Researcher: The target is a PAZ domain-containing protein from Caenorhabditis remanei, possibly just one domain of it.

Target sequence: MTTAQLNFQLRNKRPVYLEFLHRNESGIIQFTDDWTIDRTLLYQGRRVTVQQYFEDRYGFFLEFPRTRMIYFLGNSGSTYPQESIICEWY

Starting nanobody: QVQLVESGGGLVQAGGSLRLSCVVSGSISNILSLGWYRQAPGKQRELVAAILGSGSTEYVDSVKGRFTISKDNAKKTVYLQMNSLKPEDTADYFCNLREYSGRPINVWGQGTQVTVSS

The predicted pose of the binder on its target:
């Protein structure tokens, strides 16, 4: 399933909420073509994986790094691992 | 406090099917993921299947095409449909809920035994 097909399925989903990064964001999520396991960033002068970053910066162990990174619709400049997304349980 | 109660385990012949259920009760709030893990004697607990907050499902390779995780939000129940069972699937199966309350917290059920005979 392509990213476009996945994002089309999400267009009518309820908004989700992101709290623990000192951000109050909610909205419709969108999948990227970036996989969490492969994504890296510069942190304190070193290139680290997103998984290493979450453990070192937030004490947050990512258990599903083989998932796509996501962003909130209308704000594609910031991406997050799917495990950082809080959703409602009905 | 959240509690998880598994059911549906038992003895089944190879090639058979079982459906596991996990009823979630208590104060349910910020769910990050729901899943099933298993542990065979002398082995470490391993992921079997999970549902993420995005709605995405994840499976360990050895069960893909045979097992299906699902949930019923109204019944607050998570299911694992297990088809084409093999002796290698013999284990204690544990329901898992990851909750966010300032940090990720794992909540575990007591487990339900699945034994697959050859």
């Amino acid at each position: 399933m392509t990213t476009a097909q996945l994002n089309f399925q999400l267009r009518n989903k309820r908004p989700v909420y992101l709290e623990f990064l000192h951000r109050n964001e909610s909205g419709i999520i969108q999948f990227t073509d970036d996989w969490t396991i492969d994504r890296t960033l510069l942190y304190q002068g070193r290139r680290v994986t997103v998984q290493q970053y979450f453990e070192d910066r937030y004490g947050f162990f990512l258990e599903f790094p083989r998932t796509r990174m996501i962003y909130f619709l209308g704000n594609s400049g910031s991406t997050y691992p799917q495990e950082s997304i809080i959703c409602e349980w009905y | 406090q959240v509690q998880l109660v598994e059911s549906g385990g038992g003895l089944v012949q190879a090639g058979g099917s079982l459906r596991l259920s996990c009823v979630v009760s208590g104060s349910i709030s910020n769910i990050l993921s729901l899943g099933w893990y298993r542990q065979a004697p002398g082995k470490q607990r391993e992921l079997v299947a999970a549902i993420l907050g995005s709605g995405s499902t994840e499976y360990v390779d050895s069960v893909k095409g045979r097992f299906t995780i699902s949930k019923d939000n109204a019944k607050k129940t998570v299911y694992l449909q297990m088809n084409s069972l093999k002796p290698e699937d013999t284990a204690d199966y544990f329901c898992n809920l990851r909750e966010y309350s300032g940090r990720p917290i794992n909540v575990w059920g007591q487990g339900t035994q699945v034994t697959v005979s050859s």

Modeller: Every structure and binding outcome here comes from prediction, not measurement.

Researcher: Numbering each chain sequentially, what does G53R do in the binder's CDR2?

Modeller: Predicted affinity decreases. The glycine only grazes target C87, and with arginine the binder has no reliable placement. There may be a poor fit for the long, charged side chain, but no contacts are available to show it.

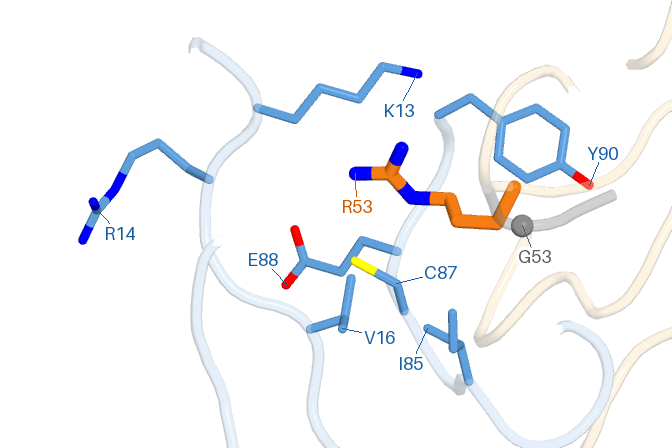
G53R near target I85, C87 and E88, with the old side chain gray, the new one orange and target residues blue. Dashes in these pictures mark polar contacts in a single prediction; the text follows the consensus of the predictions, so the two can differ.

Researcher: What about L52S/S56A, also in CDR2?

Modeller: The modelled interaction gets much weaker, and the docking becomes uncertain. L52 rests against target F64, while S56 hydrogen-bonds to target Q82. The candidate gives up both a hydrophobic side chain and a hydroxyl, and either loss could matter.

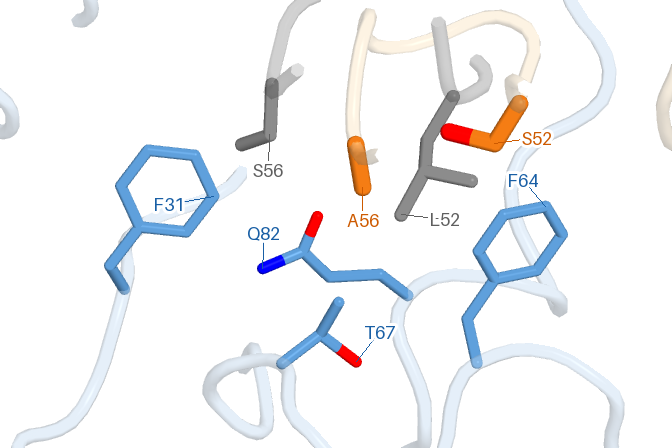
L52S/S56A beside target F64, T67 and Q82.

Researcher: And N30S/S54N?

Modeller: Predicted affinity falls. In CDR1, serine keeps the asparagine's contact with target I86. N54 still hydrogen-bonds to target Q82, but its close packing moves from Q82 to target I29. Preserving a hydrogen bond apparently isn't enough, though neither mutation can be singled out.

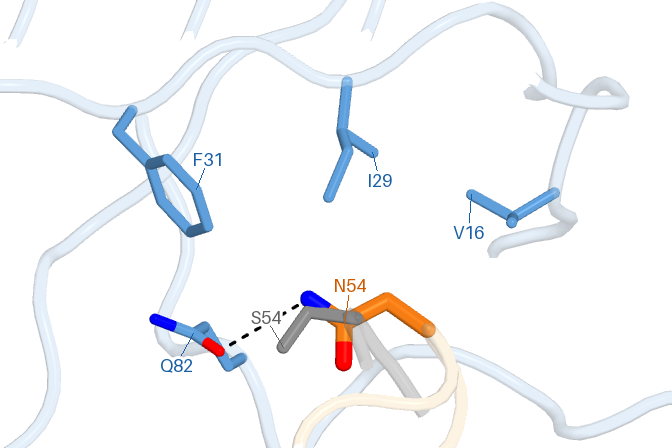
S54N among target I29, F31 and Q82.

Researcher: How does I31V/L52N fare?

Modeller: Predicted affinity drops sharply, with no dependable binding arrangement. I31, in CDR1, lies against target W89 and makes a backbone hydrogen bond with target C87. Valine shortens that side chain while asparagine puts a polar group where leucine meets F64, so two hydrophobic contacts are at risk.

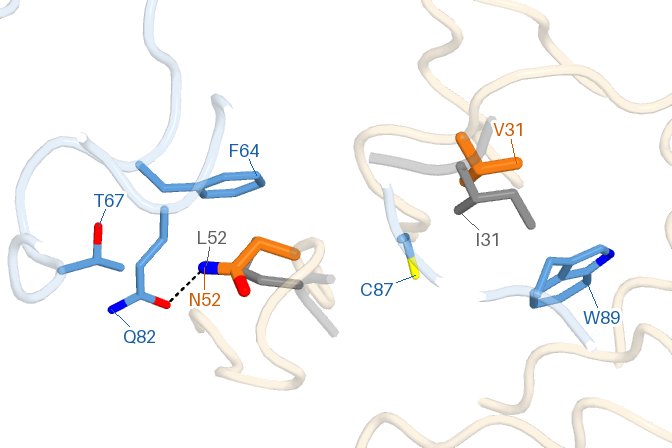
I31V/L52N with target F64, C87 and W89.

Researcher: What happens with L32R/Y100F?

Modeller: The modelled interaction is about as strong as before, so the starting design remains the incumbent. In CDR1, R32 keeps leucine's contact with target F60, reaches target I86 and forms a salt bridge with target E19. In CDR3, residue 100 trades target F20 for E19 and I86. The new salt bridge brings no net gain, perhaps because pairing charges means stripping water from them.

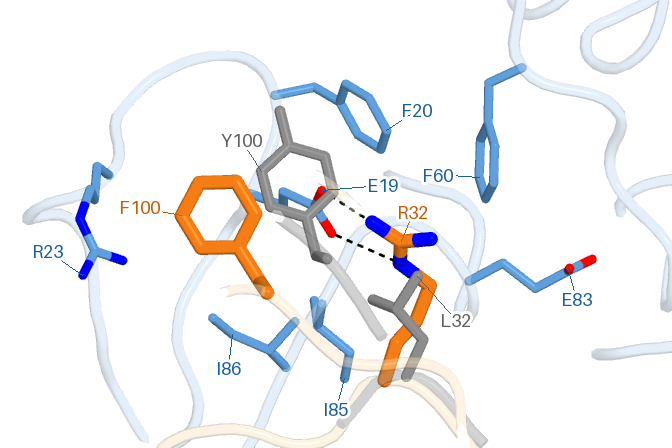
L32R/Y100F near target E19, F20, F60 and I86.

Researcher: What does L34V/G53L do?

Modeller: It weakens the modelled interaction and leaves the binder's position unresolved. L34, in CDR1, touches target W89, which valine may struggle to reach. Leucine also adds nonpolar bulk beside target C87, so there are two possible causes.

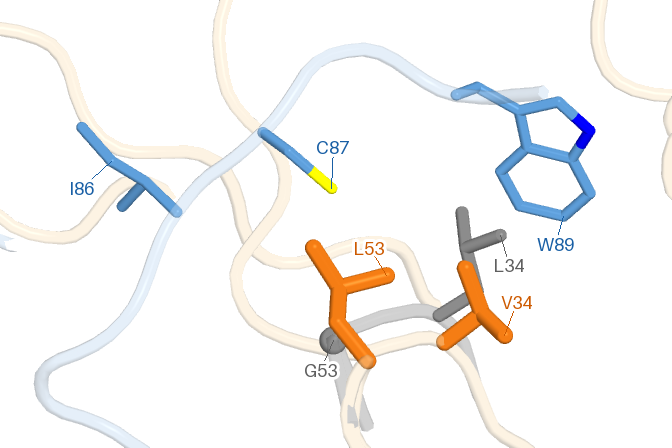
L34V/G53L beside target I86, C87 and W89.

Researcher: And Y100L by itself?

Modeller: Predicted affinity is essentially unchanged, and the incumbent stays. Leucine keeps tyrosine's contact with target F20 and adds target E19 and I86. This suggests that a hydrophobic side chain serves here without a ring or hydroxyl.

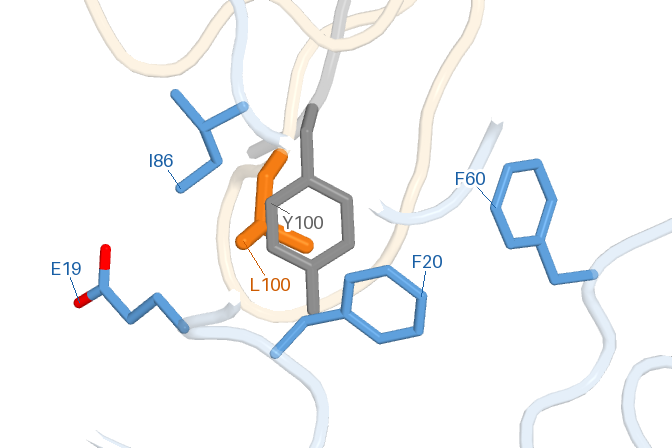
Y100L among target E19, F20, F60 and I86.

Researcher: What about G53Q?

Modeller: Predicted affinity increases, making this the incumbent. Where glycine hardly made contact, glutamine lies along target I85 and C87 and hydrogen-bonds to the backbone of C87 and E88. Binder S29 also gains a backbone hydrogen bond with E88, while binder N73 reaches W89 and Y100 reaches F60. A neutral amide can both donate and accept hydrogen bonds, which may explain why it suits this exposed backbone better than arginine or leucine.

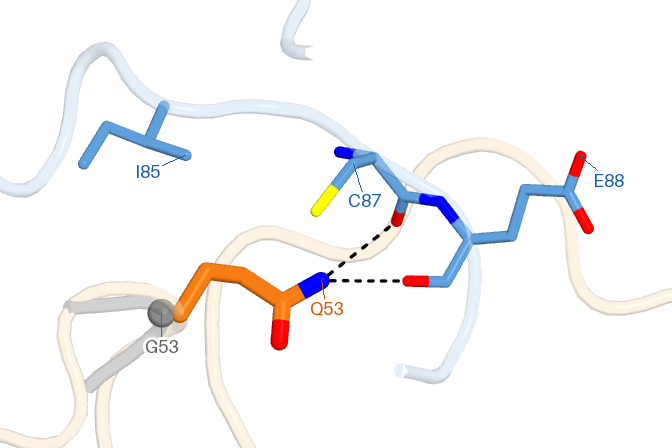
G53Q against target I85, C87 and E88.

Researcher: With Q53 in place, how does L52D fare?

Modeller: The modelled interaction becomes far weaker, and no trustworthy complex emerges. Aspartate replaces the leucine against target F64 with a negative charge, near the acidic target E83. This mutation stands alone, and it fits the serine and asparagine candidates in suggesting that position 52 needs a hydrophobic side chain.

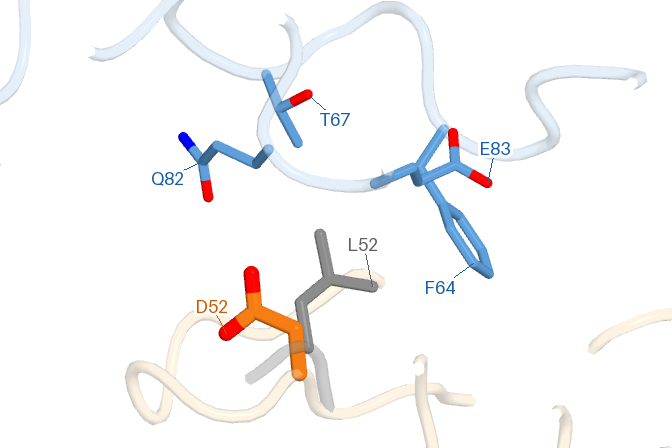
L52D, laid onto the earlier design's pose, near target F64, Q82 and E83.

Researcher: And S54H?

Modeller: Predicted affinity decreases steeply. In the incumbent, serine nestles against target F31 and Q82 and hydrogen-bonds to Q82. Histidine instead meets target V16, I29 and Y90, hydrogen-bonding to Y90. Binder Q53 loses its I85 contact and its bond to the C87 backbone. The ring seems too large for the serine's site, and its new contacts don't compensate.

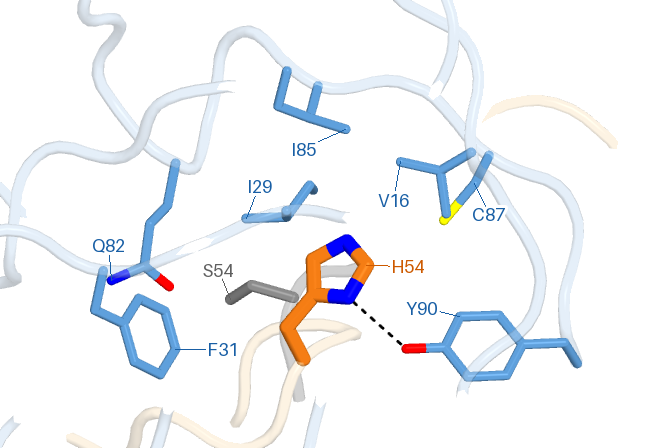
S54H with target V16, I29, F31, Q82 and Y90.

Researcher: What comes of L34R/R98Q?

Modeller: A much weaker modelled interaction. R34 still touches target W89, though it brings a charge to that ring. In CDR3, R98 hydrogen-bonds to the target F61 backbone, lies against E63 and forms a salt bridge with E83, whereas glutamine only skims the area. Binder S29, I31 and Q53 also lose hydrogen bonds to the target's C87 and E88 backbone. Either mutation could be responsible.

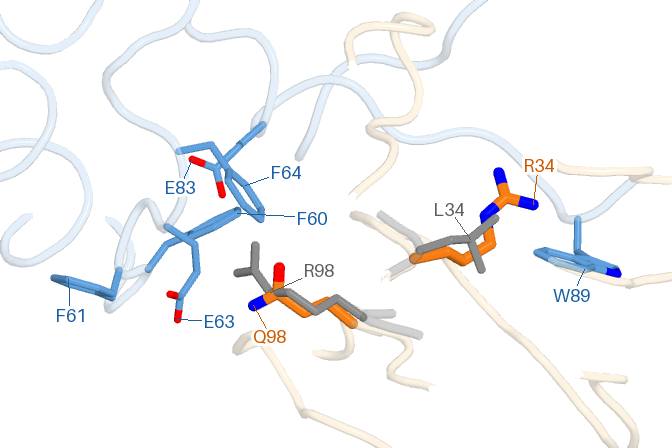
L34R/R98Q with target F61, E63, E83 and W89.

Researcher: How about I31L/S54T?

Modeller: The modelled interaction gets stronger, and this candidate becomes the incumbent. L31 preserves the backbone bond with target C87 and the contact with W89. T54 keeps serine's hold on target F31 and Q82, hydrogen bond included, and adds target I29. Binder Q53 gains a bond to the Y90 backbone but loses packing on the I85 and C87 side, and binder Y37 loses its bond to E63. Threonine plausibly fills a little space while keeping the hydroxyl, but leucine may contribute too.

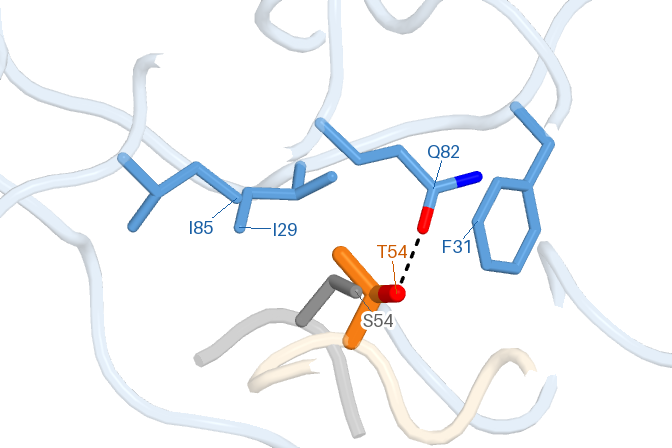
S54T among target I29, F31, Q82 and I85.

Researcher: What does I28H/Y100F do from there?

Modeller: Predicted affinity rises, so both mutations carry forward. In CDR1, histidine touches target W89 as isoleucine did, and F100 meets the same target F20, F60 and I86 as tyrosine. Elsewhere, binder L52 gains target T67 and Q53 regains C87. The mutated residues keep their partners, so their contacts don't explain the gain.

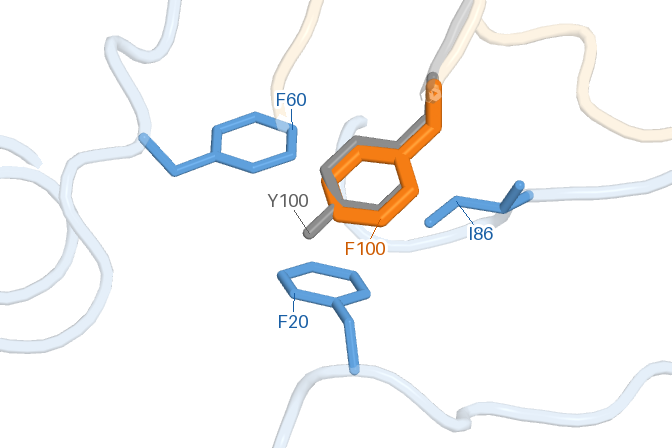
Y100F against target F20, F60 and I86.

Researcher: And H28R/L31V?

Modeller: Predicted affinity is far lower. Both positions lose target W89: R28 only brushes target E88, and V31 keeps just its backbone bond with C87. Binder Y37 recovers its bond to E63, but uncovering the tryptophan probably costs more.

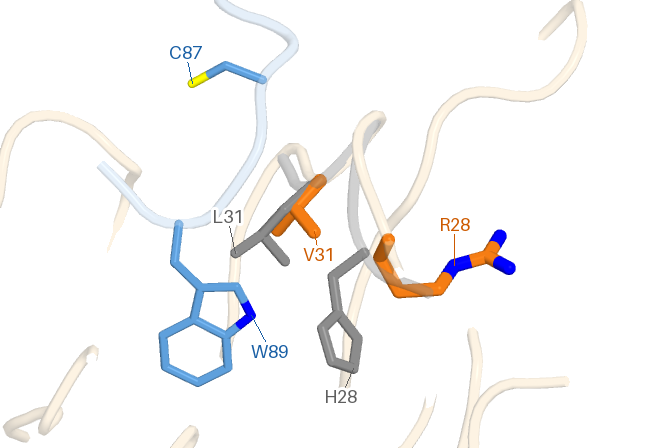
H28R/L31V beside target C87 and W89.

Researcher: What about L32F/F100D?

Modeller: The modelled interaction weakens greatly. F32 keeps leucine's contacts with target F60 and I86, but D100 loses target F20 and F60, holding only I86. Binder S29's backbone bond with E88 also goes. I suspect the carboxylate in a hydrophobic patch, since tyrosine, phenylalanine and leucine are all tolerated there, though F32 may share the blame.

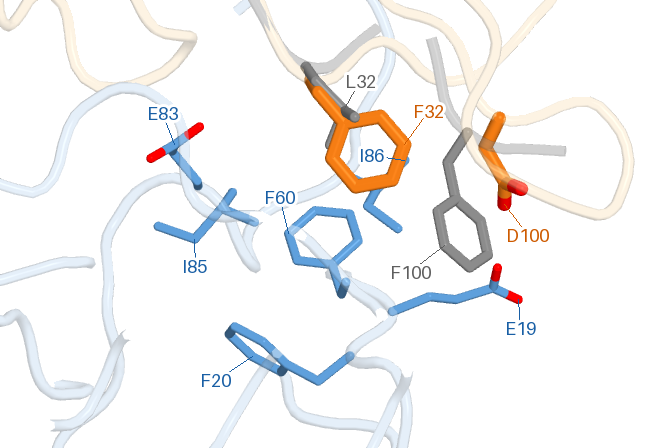
L32F/F100D near target E19, F20, F60 and I86.

Researcher: How does R98P fare?

Modeller: There is a large decrease in predicted affinity. Proline makes no lasting target contact, giving up arginine's links to F61, E63 and E83. The binder shifts, S29 and L31 lose their backbone bonds, and framework V24 leaves target W89. Arginine may anchor the whole arrangement, although proline could also distort CDR3.

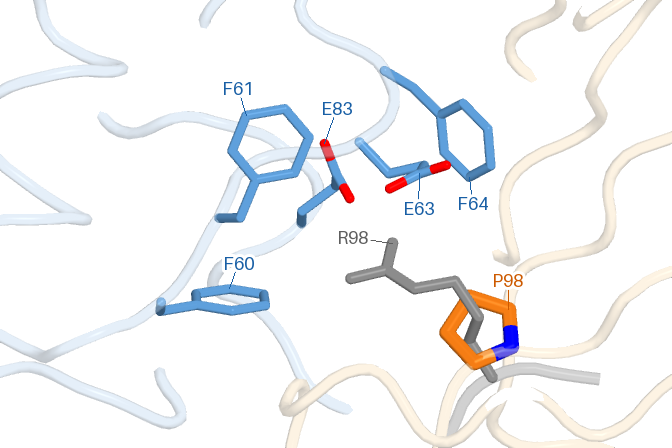
R98P with target F61, E63 and E83.

Researcher: And A50L/R98K?

Modeller: The modelled interaction is much weaker. In CDR2, L50 touches target F64 as alanine did, while binder L52 loses T67. Lysine forms a salt bridge with target E63 but lacks arginine's bonds to E83 and the F61 backbone. Positive charge alone may not replace the broad guanidinium group, though crowding by leucine is also possible.

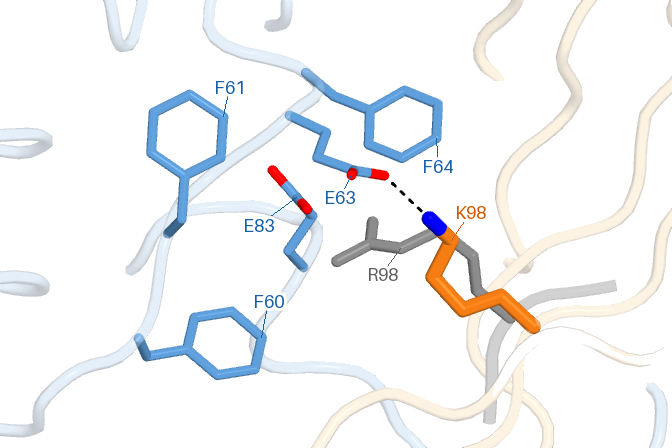
R98K near target F61, E63 and E83.

Researcher: What happens with L52D/Q53L?

Modeller: Predicted affinity plunges, and the binder can't be placed with confidence. L52 contacts target F64, T67 and Q82, while Q53 hydrogen-bonds to the backbone of target C87, E88 and Y90. Leucine's side chain cannot make those bonds, but L52D is already very damaging alone, so the cost of Q53L is unclear.

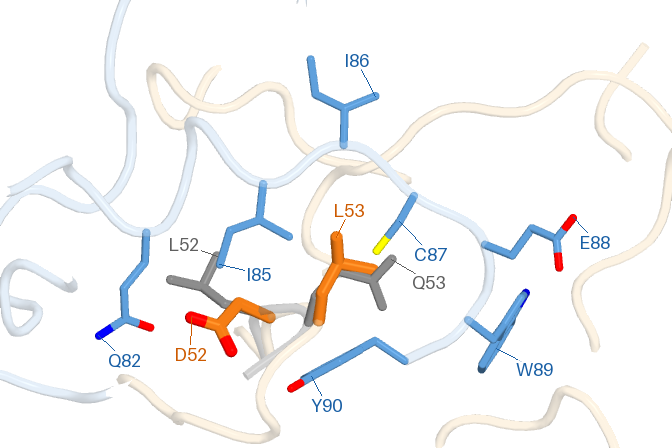
L52D/Q53L, laid onto the earlier design's pose, near target Q82, C87, E88 and Y90.

Researcher: What about S29H/L31F in CDR1?

Modeller: Predicted affinity increases, giving a new incumbent. Binder F31 keeps the backbone bond with target C87 and sets an aromatic ring against W89. H29 loses serine's backbone bond with target E88, and Q53 loses its E88 bond too, but binder N30 now bonds to that backbone and touches C87. Closer packing on the tryptophan is a plausible reason, though the mutations aren't separated.

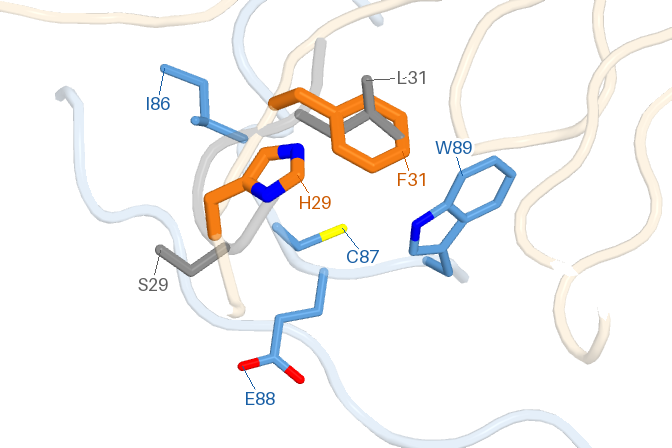
S29H/L31F along target I86, C87, E88 and W89.

Researcher: Which design comes out best overall?

Modeller: That incumbent, which carries I28H/S29H/I31F/G53Q/S54T/Y100F relative to the start. Its modelled interaction is far stronger than the starting design's, and its interface is confidently predicted.

Final sequence: QVQLVESGGGLVQAGGSLRLSCVVSGSHHNFLSLGWYRQAPGKQRELVAAILQTGSTEYVDSVKGRFTISKDNAKKTVYLQMNSLKPEDTADYFCNLREFSGRPINVWGQGTQVTVSS

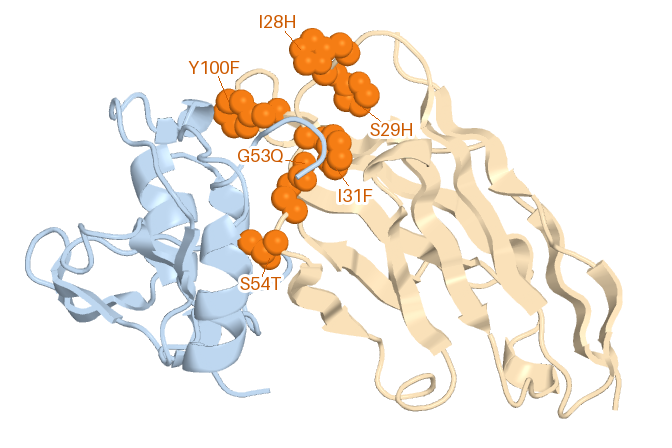
The whole final complex, with the target pale blue, the binder pale orange and side chains that differ from the start as orange spheres.

Researcher: So what does this target want from a binder?

Modeller: The predictions favor hydrophobic cover for its aromatic residues. Target W89 is surrounded by binder V24, F31, L34 and neighboring framework residues, with leucine or phenylalanine at 31 appearing in the improved candidates. Target F64 is best served by keeping leucine at binder 52. The target's F20, F60 and I86 patch accepts phenylalanine, tyrosine or leucine at binder 100.

They also favor precisely placed polar groups: glutamine at binder 53 and the CDR1 main chain for the target backbone from C87 to Y90, a small hydroxyl-bearing residue at 54 for target Q82, and arginine at 98 for target F61, E63 and E83.

They argue against polar or charged residues at binder 52, arginine at 53, a bulky ring at 54 and replacing R98. On evidence from paired mutations only, they also disfavor valine at 31, leucine at 53 and aspartate at 100.